The target is a CARD domain-containing protein from Percomorphaceae.

Target sequence: MFDMKGEGDLKKARSGFVGGISEPVVKSLLDKLLEKKVITDSERESVDTKQNREDKARLVIDTVRKKGEAASSDMIEVLCELDPSLCEHLGLE

Starting minibinder: SNPLQELVERVMKRELTKVAKKMPVKKLMVRRLYTSVLYYMTDKKRGEDTAAEFFGTLSPEQAEAFRGVFEITTAAVDEYRAQQ

Every structure and every change in binding described here comes from calculation, not experiment.

## Design 1: V30K and R31E

We begin on the binder's second helix, with V30K and R31E. V30 rests against the target's F2 and M4. R31 forms a salt bridge with target D9, touches I76 and hydrogen-bonds to the L92 backbone.

Predicted affinity falls sharply, and the binder cannot be placed reliably. A charge against nonpolar side chains and an acid facing D9 could each be responsible. The starting design remains our template.

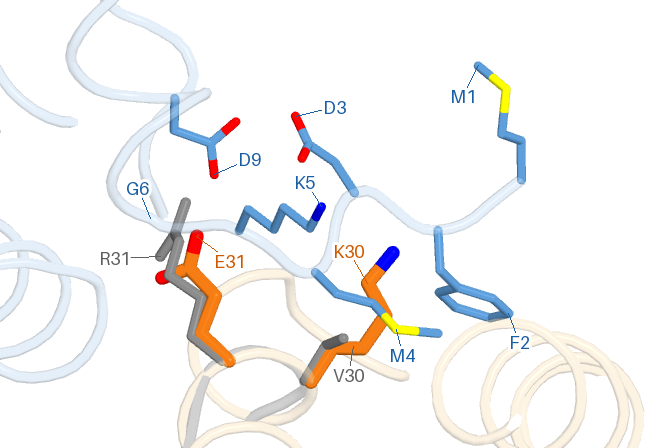
R31E and V30K are overlaid on the earlier pose, with old side chains gray, new ones orange, and target residues, including F2, M4 and D9, blue. Here and below, any dashes link polar atoms that lie close in one sampled model; the text goes by what most predictions agree on, which may be fewer bonds.

## Design 2: K13N

On the first helix, K13N replaces a lysine that lies against target M4.

This design scores above the template. The asparagine touches target M1 and F2 and hydrogen-bonds to the F2 backbone, so a short amide probably suits this loop's exposed main chain. K13N joins the template.

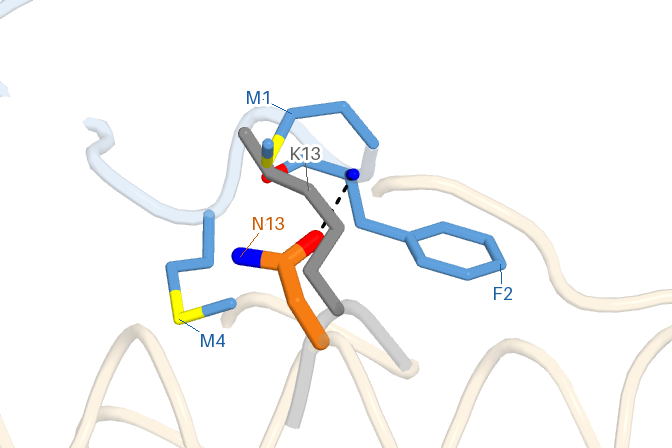
K13N is shown beside target M1, F2 and M4.

## Design 3: K27N

K27N changes a second-helix lysine that hydrogen-bonds to the backbone of target G91 and touches E93.

Predicted affinity hardly moves. N27 makes a backbone-to-backbone hydrogen bond with E93, while binder L28 trades target E77 for I76 and C80. These exchanges may simply balance, and the template keeps K27.

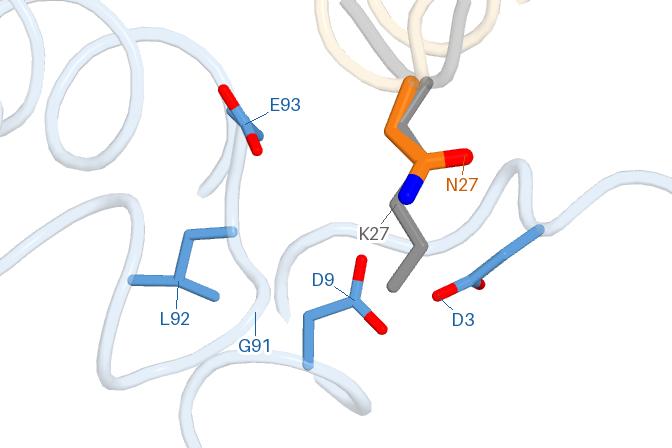
K27N appears with target G91, L92 and E93.

## Design 4: R31K

With R31K, we keep the positive charge where the arginine meets target D9, I76 and the L92 backbone.

The calculation disfavors the mutation. Lysine still pairs with D9 and touches I76, but its backbone hydrogen bond goes to target D3 instead of L92. Charge alone seems insufficient: arginine's longer reach and branched tip may connect these parts of the target better.

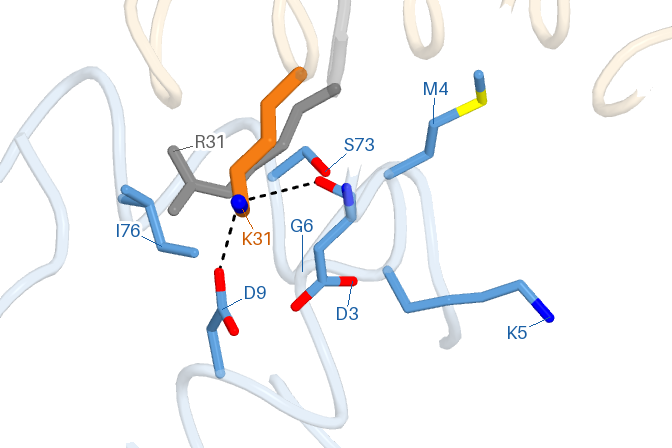
R31K is drawn among target D3, G6, D9 and I76.

## Design 5: A20P, R31I and Y39R

Here A20P, R31I and Y39R arrive together. On the first helix, A20 only grazes target F2. On the second, R31 links target D9, I76 and L92, and Y39 leans on target A70.

The predicted effect is strongly negative, and no dependable pose emerges. Proline could distort the helix, and isoleucine cannot make arginine's polar bonds, but we cannot divide the blame among the three mutations.

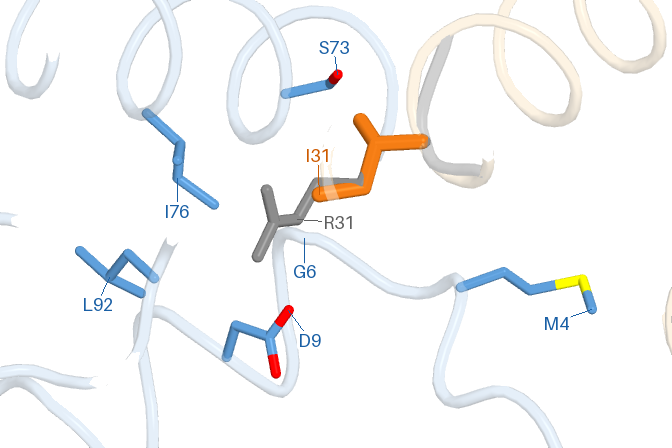
R31I is superimposed on the earlier pose near target D9, I76 and L92.

## Design 6: K27E

K27E reverses the charge of the lysine beside target G91 and E93.

The design scores about level with the template, which stays unchanged. In a shifted pose, E27 only brushes target F2, D3 and E93. Binder E9 and R31 lose their salt bridges, while R31 gains a hydrogen bond to the E93 backbone. The interface seems able to rearrange around position 27.

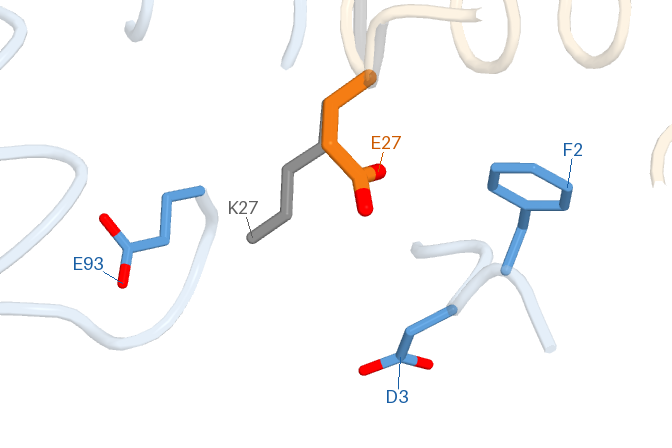
K27E is shown near target F2, D3 and E93, with the old binder overlaid on the new pose.

## Design 7: R32E

Further along the second helix, R32E replaces an arginine that forms a salt bridge with target E77.

Predicted affinity falls. The glutamate still touches E77, so an attractive pair becomes two neighboring negative charges, the likely cause. Binder K27 also loses its contacts, and binder E9 its salt bridge. We keep R32.

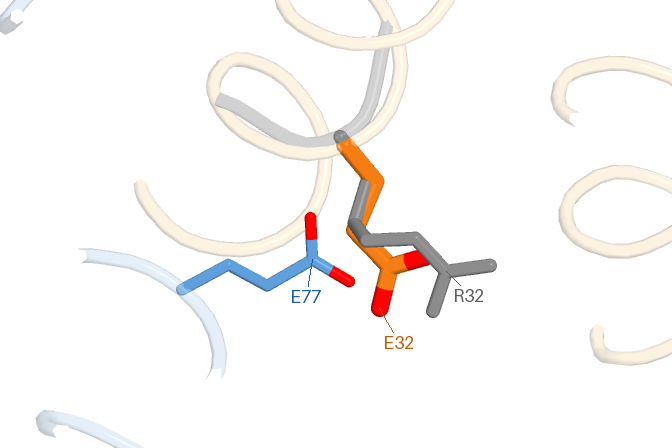
R32E faces target E77, with the old binder placed on the new pose.

## Design 8: Q5E and R10E

Now consider Q5E and R10E on the first helix. Q5 barely reaches target K5, and R10 has no lasting contact with the target.

The calculation favors the pair, and both enter the template. Neither glutamate makes a steady contact, though binder T35 now touches target E69. The contacts do not really explain the gain or tell us which mutation supplies it.

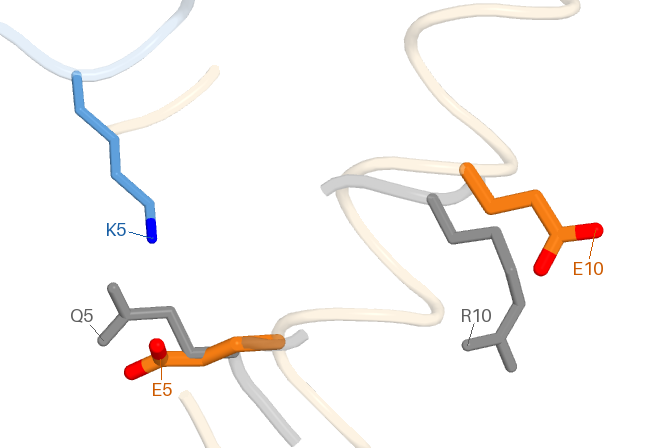
Q5E and R10E are displayed with target K5.

## Design 9: E5L, K26I and Y34P

This design combines E5L, K26I and Y34P. Binder E5 and the loop residue K26 have no regular partners on the target, whereas Y34, on the second helix, lies against target M4, K5 and E69.

It scores far below the template, with no trustworthy placement of the binder. Proline is the natural suspect, since it removes an aromatic surface and interrupts helical hydrogen bonding, although the other mutations may contribute.

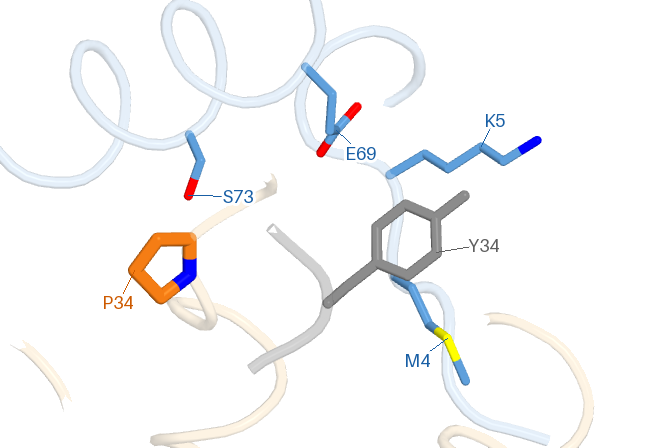
Y34P is laid over the earlier pose beside target M4, K5 and E69.

## Design 10: E10R, N13T and L28S

Take E10R, N13T and L28S together. Binder E10 has no stable contact. N13 touches target M1, F2 and M4 and bonds to the F2 backbone, while L28 rests on target E77.

The predicted effect is negative. T13 touches only F2, without the hydrogen bond, and S28 merely skims target E93. Both losses could matter, and restoring R10, which still has no steady partner, may undo some of the earlier gain.

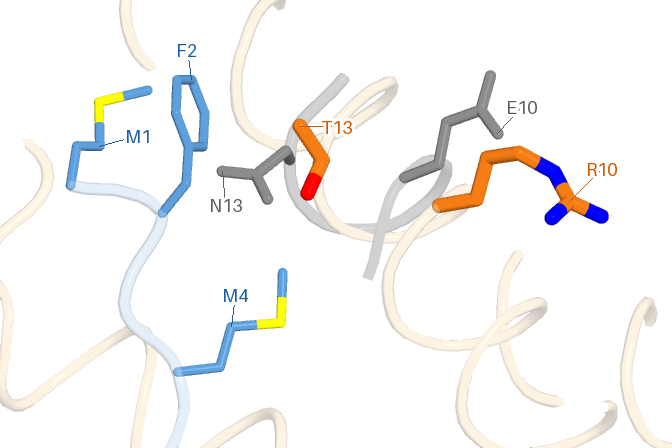
N13T and E10R are shown with target M1, F2 and M4.

## Design 11: E9H and L16M

E9H and L16M both sit on the first helix. E9 touches target M4 and forms a salt bridge with target K5, and L16 lies against target F2.

Predicted affinity drops steeply. H9 touches M4 and K5 without the salt bridge, and M16 still meets F2. That bridge also disappears in design 6 at no net cost, so the contacts do not account for a fall this large.

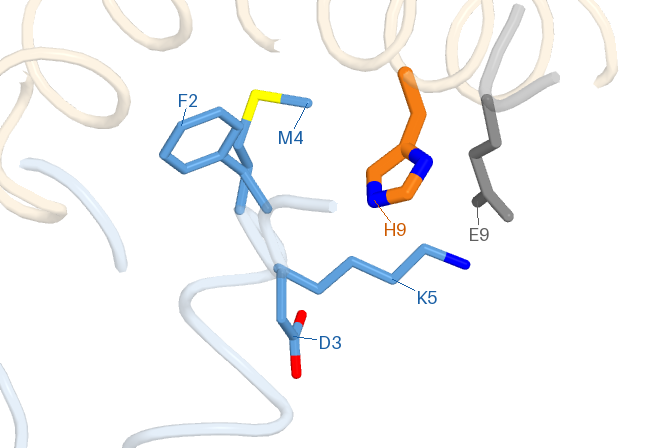
E9H appears beside target F2, M4 and K5.

## Design 12: L28N

L28N puts a small polar amide in place of the second-helix leucine that rests on target E77.

The design scores below the template. N28 leaves E77 and only just reaches target E93, much as serine does. In this pose, leucine probably provides useful packing against the glutamate's carbon chain.

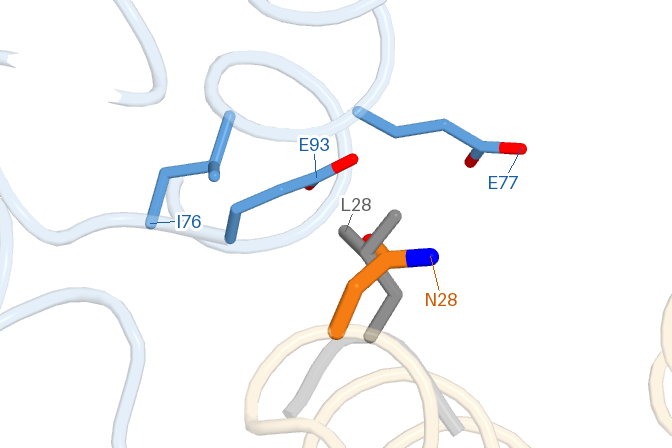
L28N is drawn with target I76, E77 and E93.

## Design 13: E5K

Back on the first helix, E5K flips the charge of a residue with no persistent target contact.

This mutation is disfavored by the calculation. The lysine finds no steady partner either, and binder T35 loses touch with target E69. Longer-range repulsion from the target's own K5 is possible, but the contacts offer no clear explanation.

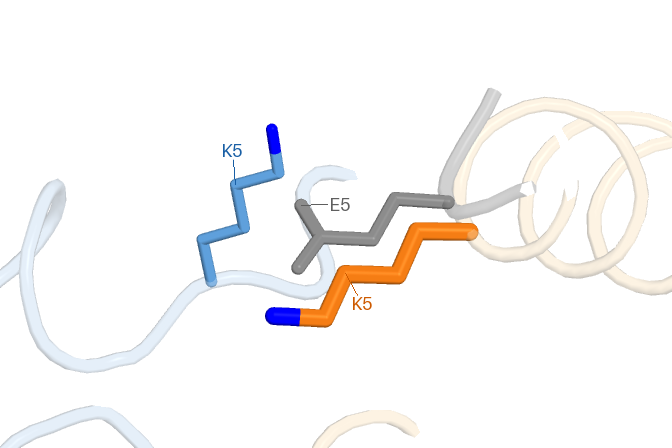
The binder's E5K is shown with the target's K5.

## Design 14: E9Y

E9Y swaps in an aromatic ring for the glutamate that touches target M4 and pairs with target K5.

Predicted affinity declines. The tyrosine meets target M1 and M4 and hydrogen-bonds to the F2 backbone, but the salt bridge is gone. Without a change of pose, these new contacts may not repay that loss. E9 stays.

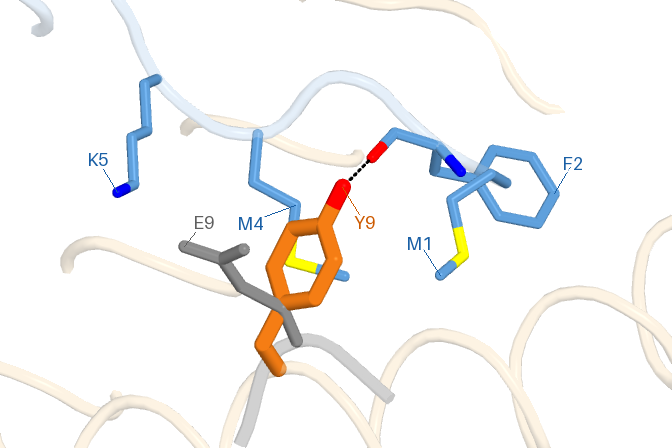
E9Y sits among target M1, F2, M4 and K5.

## Design 15: K27Q and V30D

On the second helix, we pair K27Q with V30D. K27 contacts target G91 and E93, and V30 nestles against target F2 and M4.

The calculation strongly disfavors this design. The pose moves, Q27 has no consistent contact, and D30 retains only F2. Since other replacements at position 27 are tolerated, a charge at the nonpolar position 30 is the likelier problem, consistent with design 1.

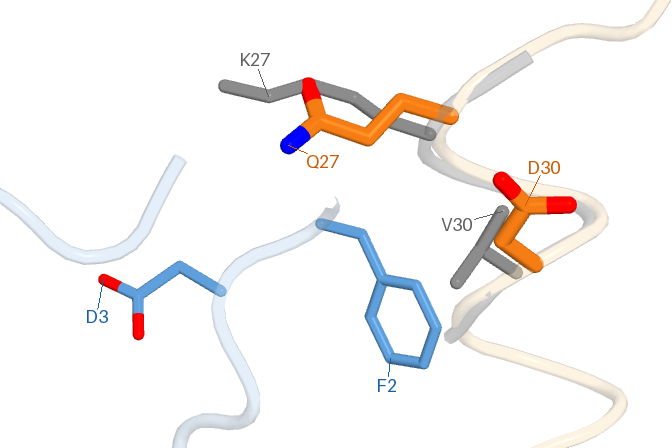
K27Q and V30D appear near target F2 and D3, with the old binder superimposed on the new pose.

## Design 16: E9R and Y34S

E9R and Y34S alter both helices. Both old residues contact target M4 and K5, E9 through a salt bridge to the lysine, and Y34 also reaches target E69.

The predicted effect is roughly neutral, and the template stands. The binder shifts so that its R9, S34, V8 and M12 all meet target F2. New packing around that ring may offset the lost contacts.

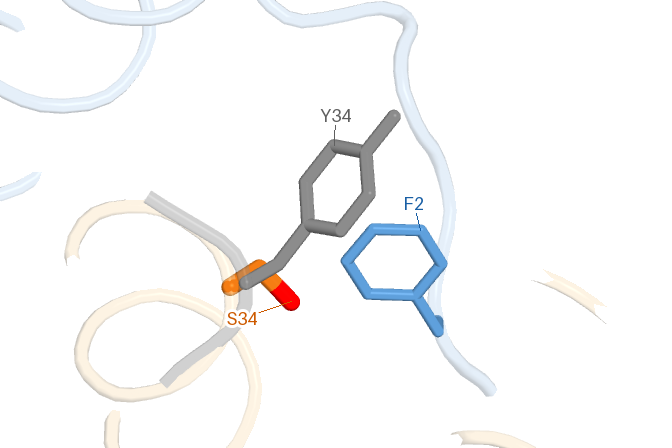
Y34S is shown beside target F2, with the old binder laid over the new pose.

## Design 17: A20S

A20S adds a hydroxyl to the first-helix alanine at the edge of target F2.

Predicted affinity is essentially unchanged. Serine makes the same glancing contact, probably too marginal for this small change to matter. Binder K27 gains a salt bridge with target D9 without evident benefit, and we keep alanine.

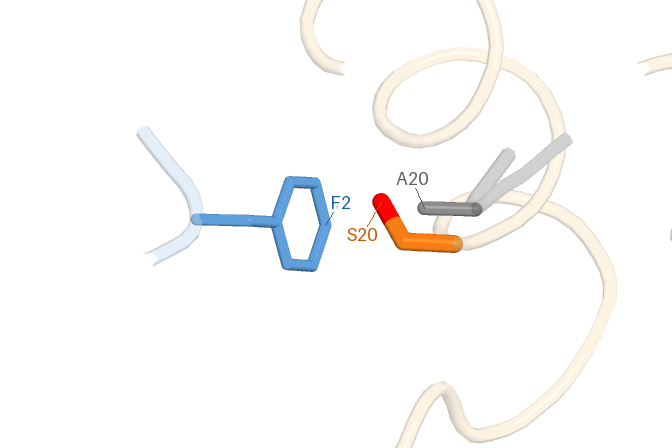
A20S is drawn next to target F2.

## Design 18: E5K, K27N and L28N

Now we combine E5K, K27N and L28N. In the template, E5 has no steady partner, K27 contacts target G91 and E93, and L28 lies on target E77.

Predicted affinity rises sharply, and this becomes the template. The pose shifts, and binder K5 forms a salt bridge with target E69. N27 touches E93, while N28 has no lasting contact. Binder R31 gives up target D9 but gains E77 and C80, binder T35 hydrogen-bonds to target S73, and binder E9 loses its salt bridge.

Recall that E5K and L28N are each disfavored alone, and K27N is neutral on an earlier template. The gain seems to belong to the combination, perhaps because loosening the contacts at 27 and 28 lets the new lysine reach E69.

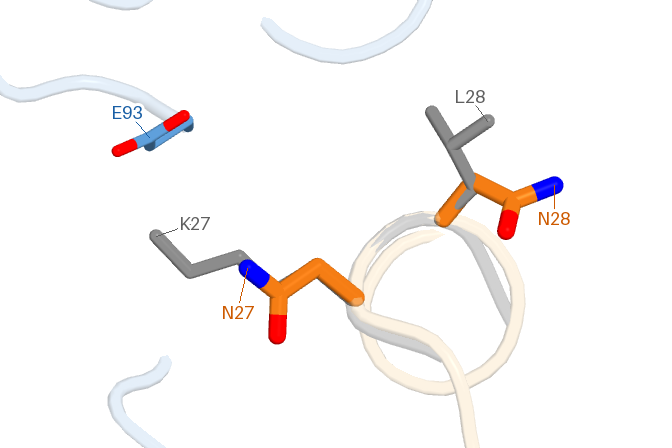
K27N and L28N are shown with target E93, with the old binder overlaid on the new pose.

## What the predictions favor

Design 18 is the best overall, with predicted affinity far above the start. It carries Q5K, R10E, N at position 13 from K13N, K27N and L28N.

Final sequence: SNPLKELVEEVMNRELTKVAKKMPVKNNMVRRLYTSVLYYMTDKKRGEDTAAEFFGTLSPEQAEAFRGVFEITTAAVDEYRAQQ

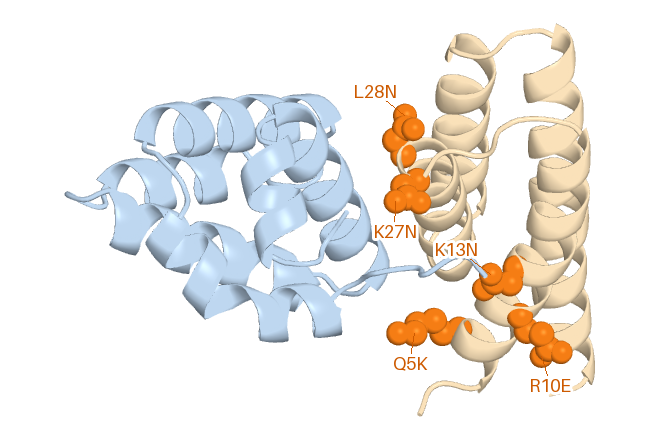
The whole final complex shows the target in pale blue and the binder in pale orange, with side chains that differ from the start as orange spheres.

So what does this target want? Around its F2 and M4, the predictions favor a largely nonpolar surface, supplied by binder M12, L16, V25, V30 and Y34. They also favor asparagine at binder position 13 to hydrogen-bond with that loop's backbone. Glutamate at 9 remains a good choice, although its salt bridge is dispensable.

Along the target's acidic helical face, they favor positive charges and hydrogen-bond donors. Arginine at binder position 31 spans target I76, E77, C80 and the L92 backbone, and arginine at 32 pairs with E77. In the final model, binder T35 and Y39 bond to target S73 and D74 respectively, and binder R46 reaches the backbone of target K36 and K37. Lysine at binder position 5 is favored only alongside the asparagines at 27 and 28. Without that combination, leucine is preferred at 28.

The predictions argue against replacing binder R31, even with lysine, and against an acid at 32. Less directly, since these mutations come with others, they also warn against charge at 30 and proline within the contacting helices.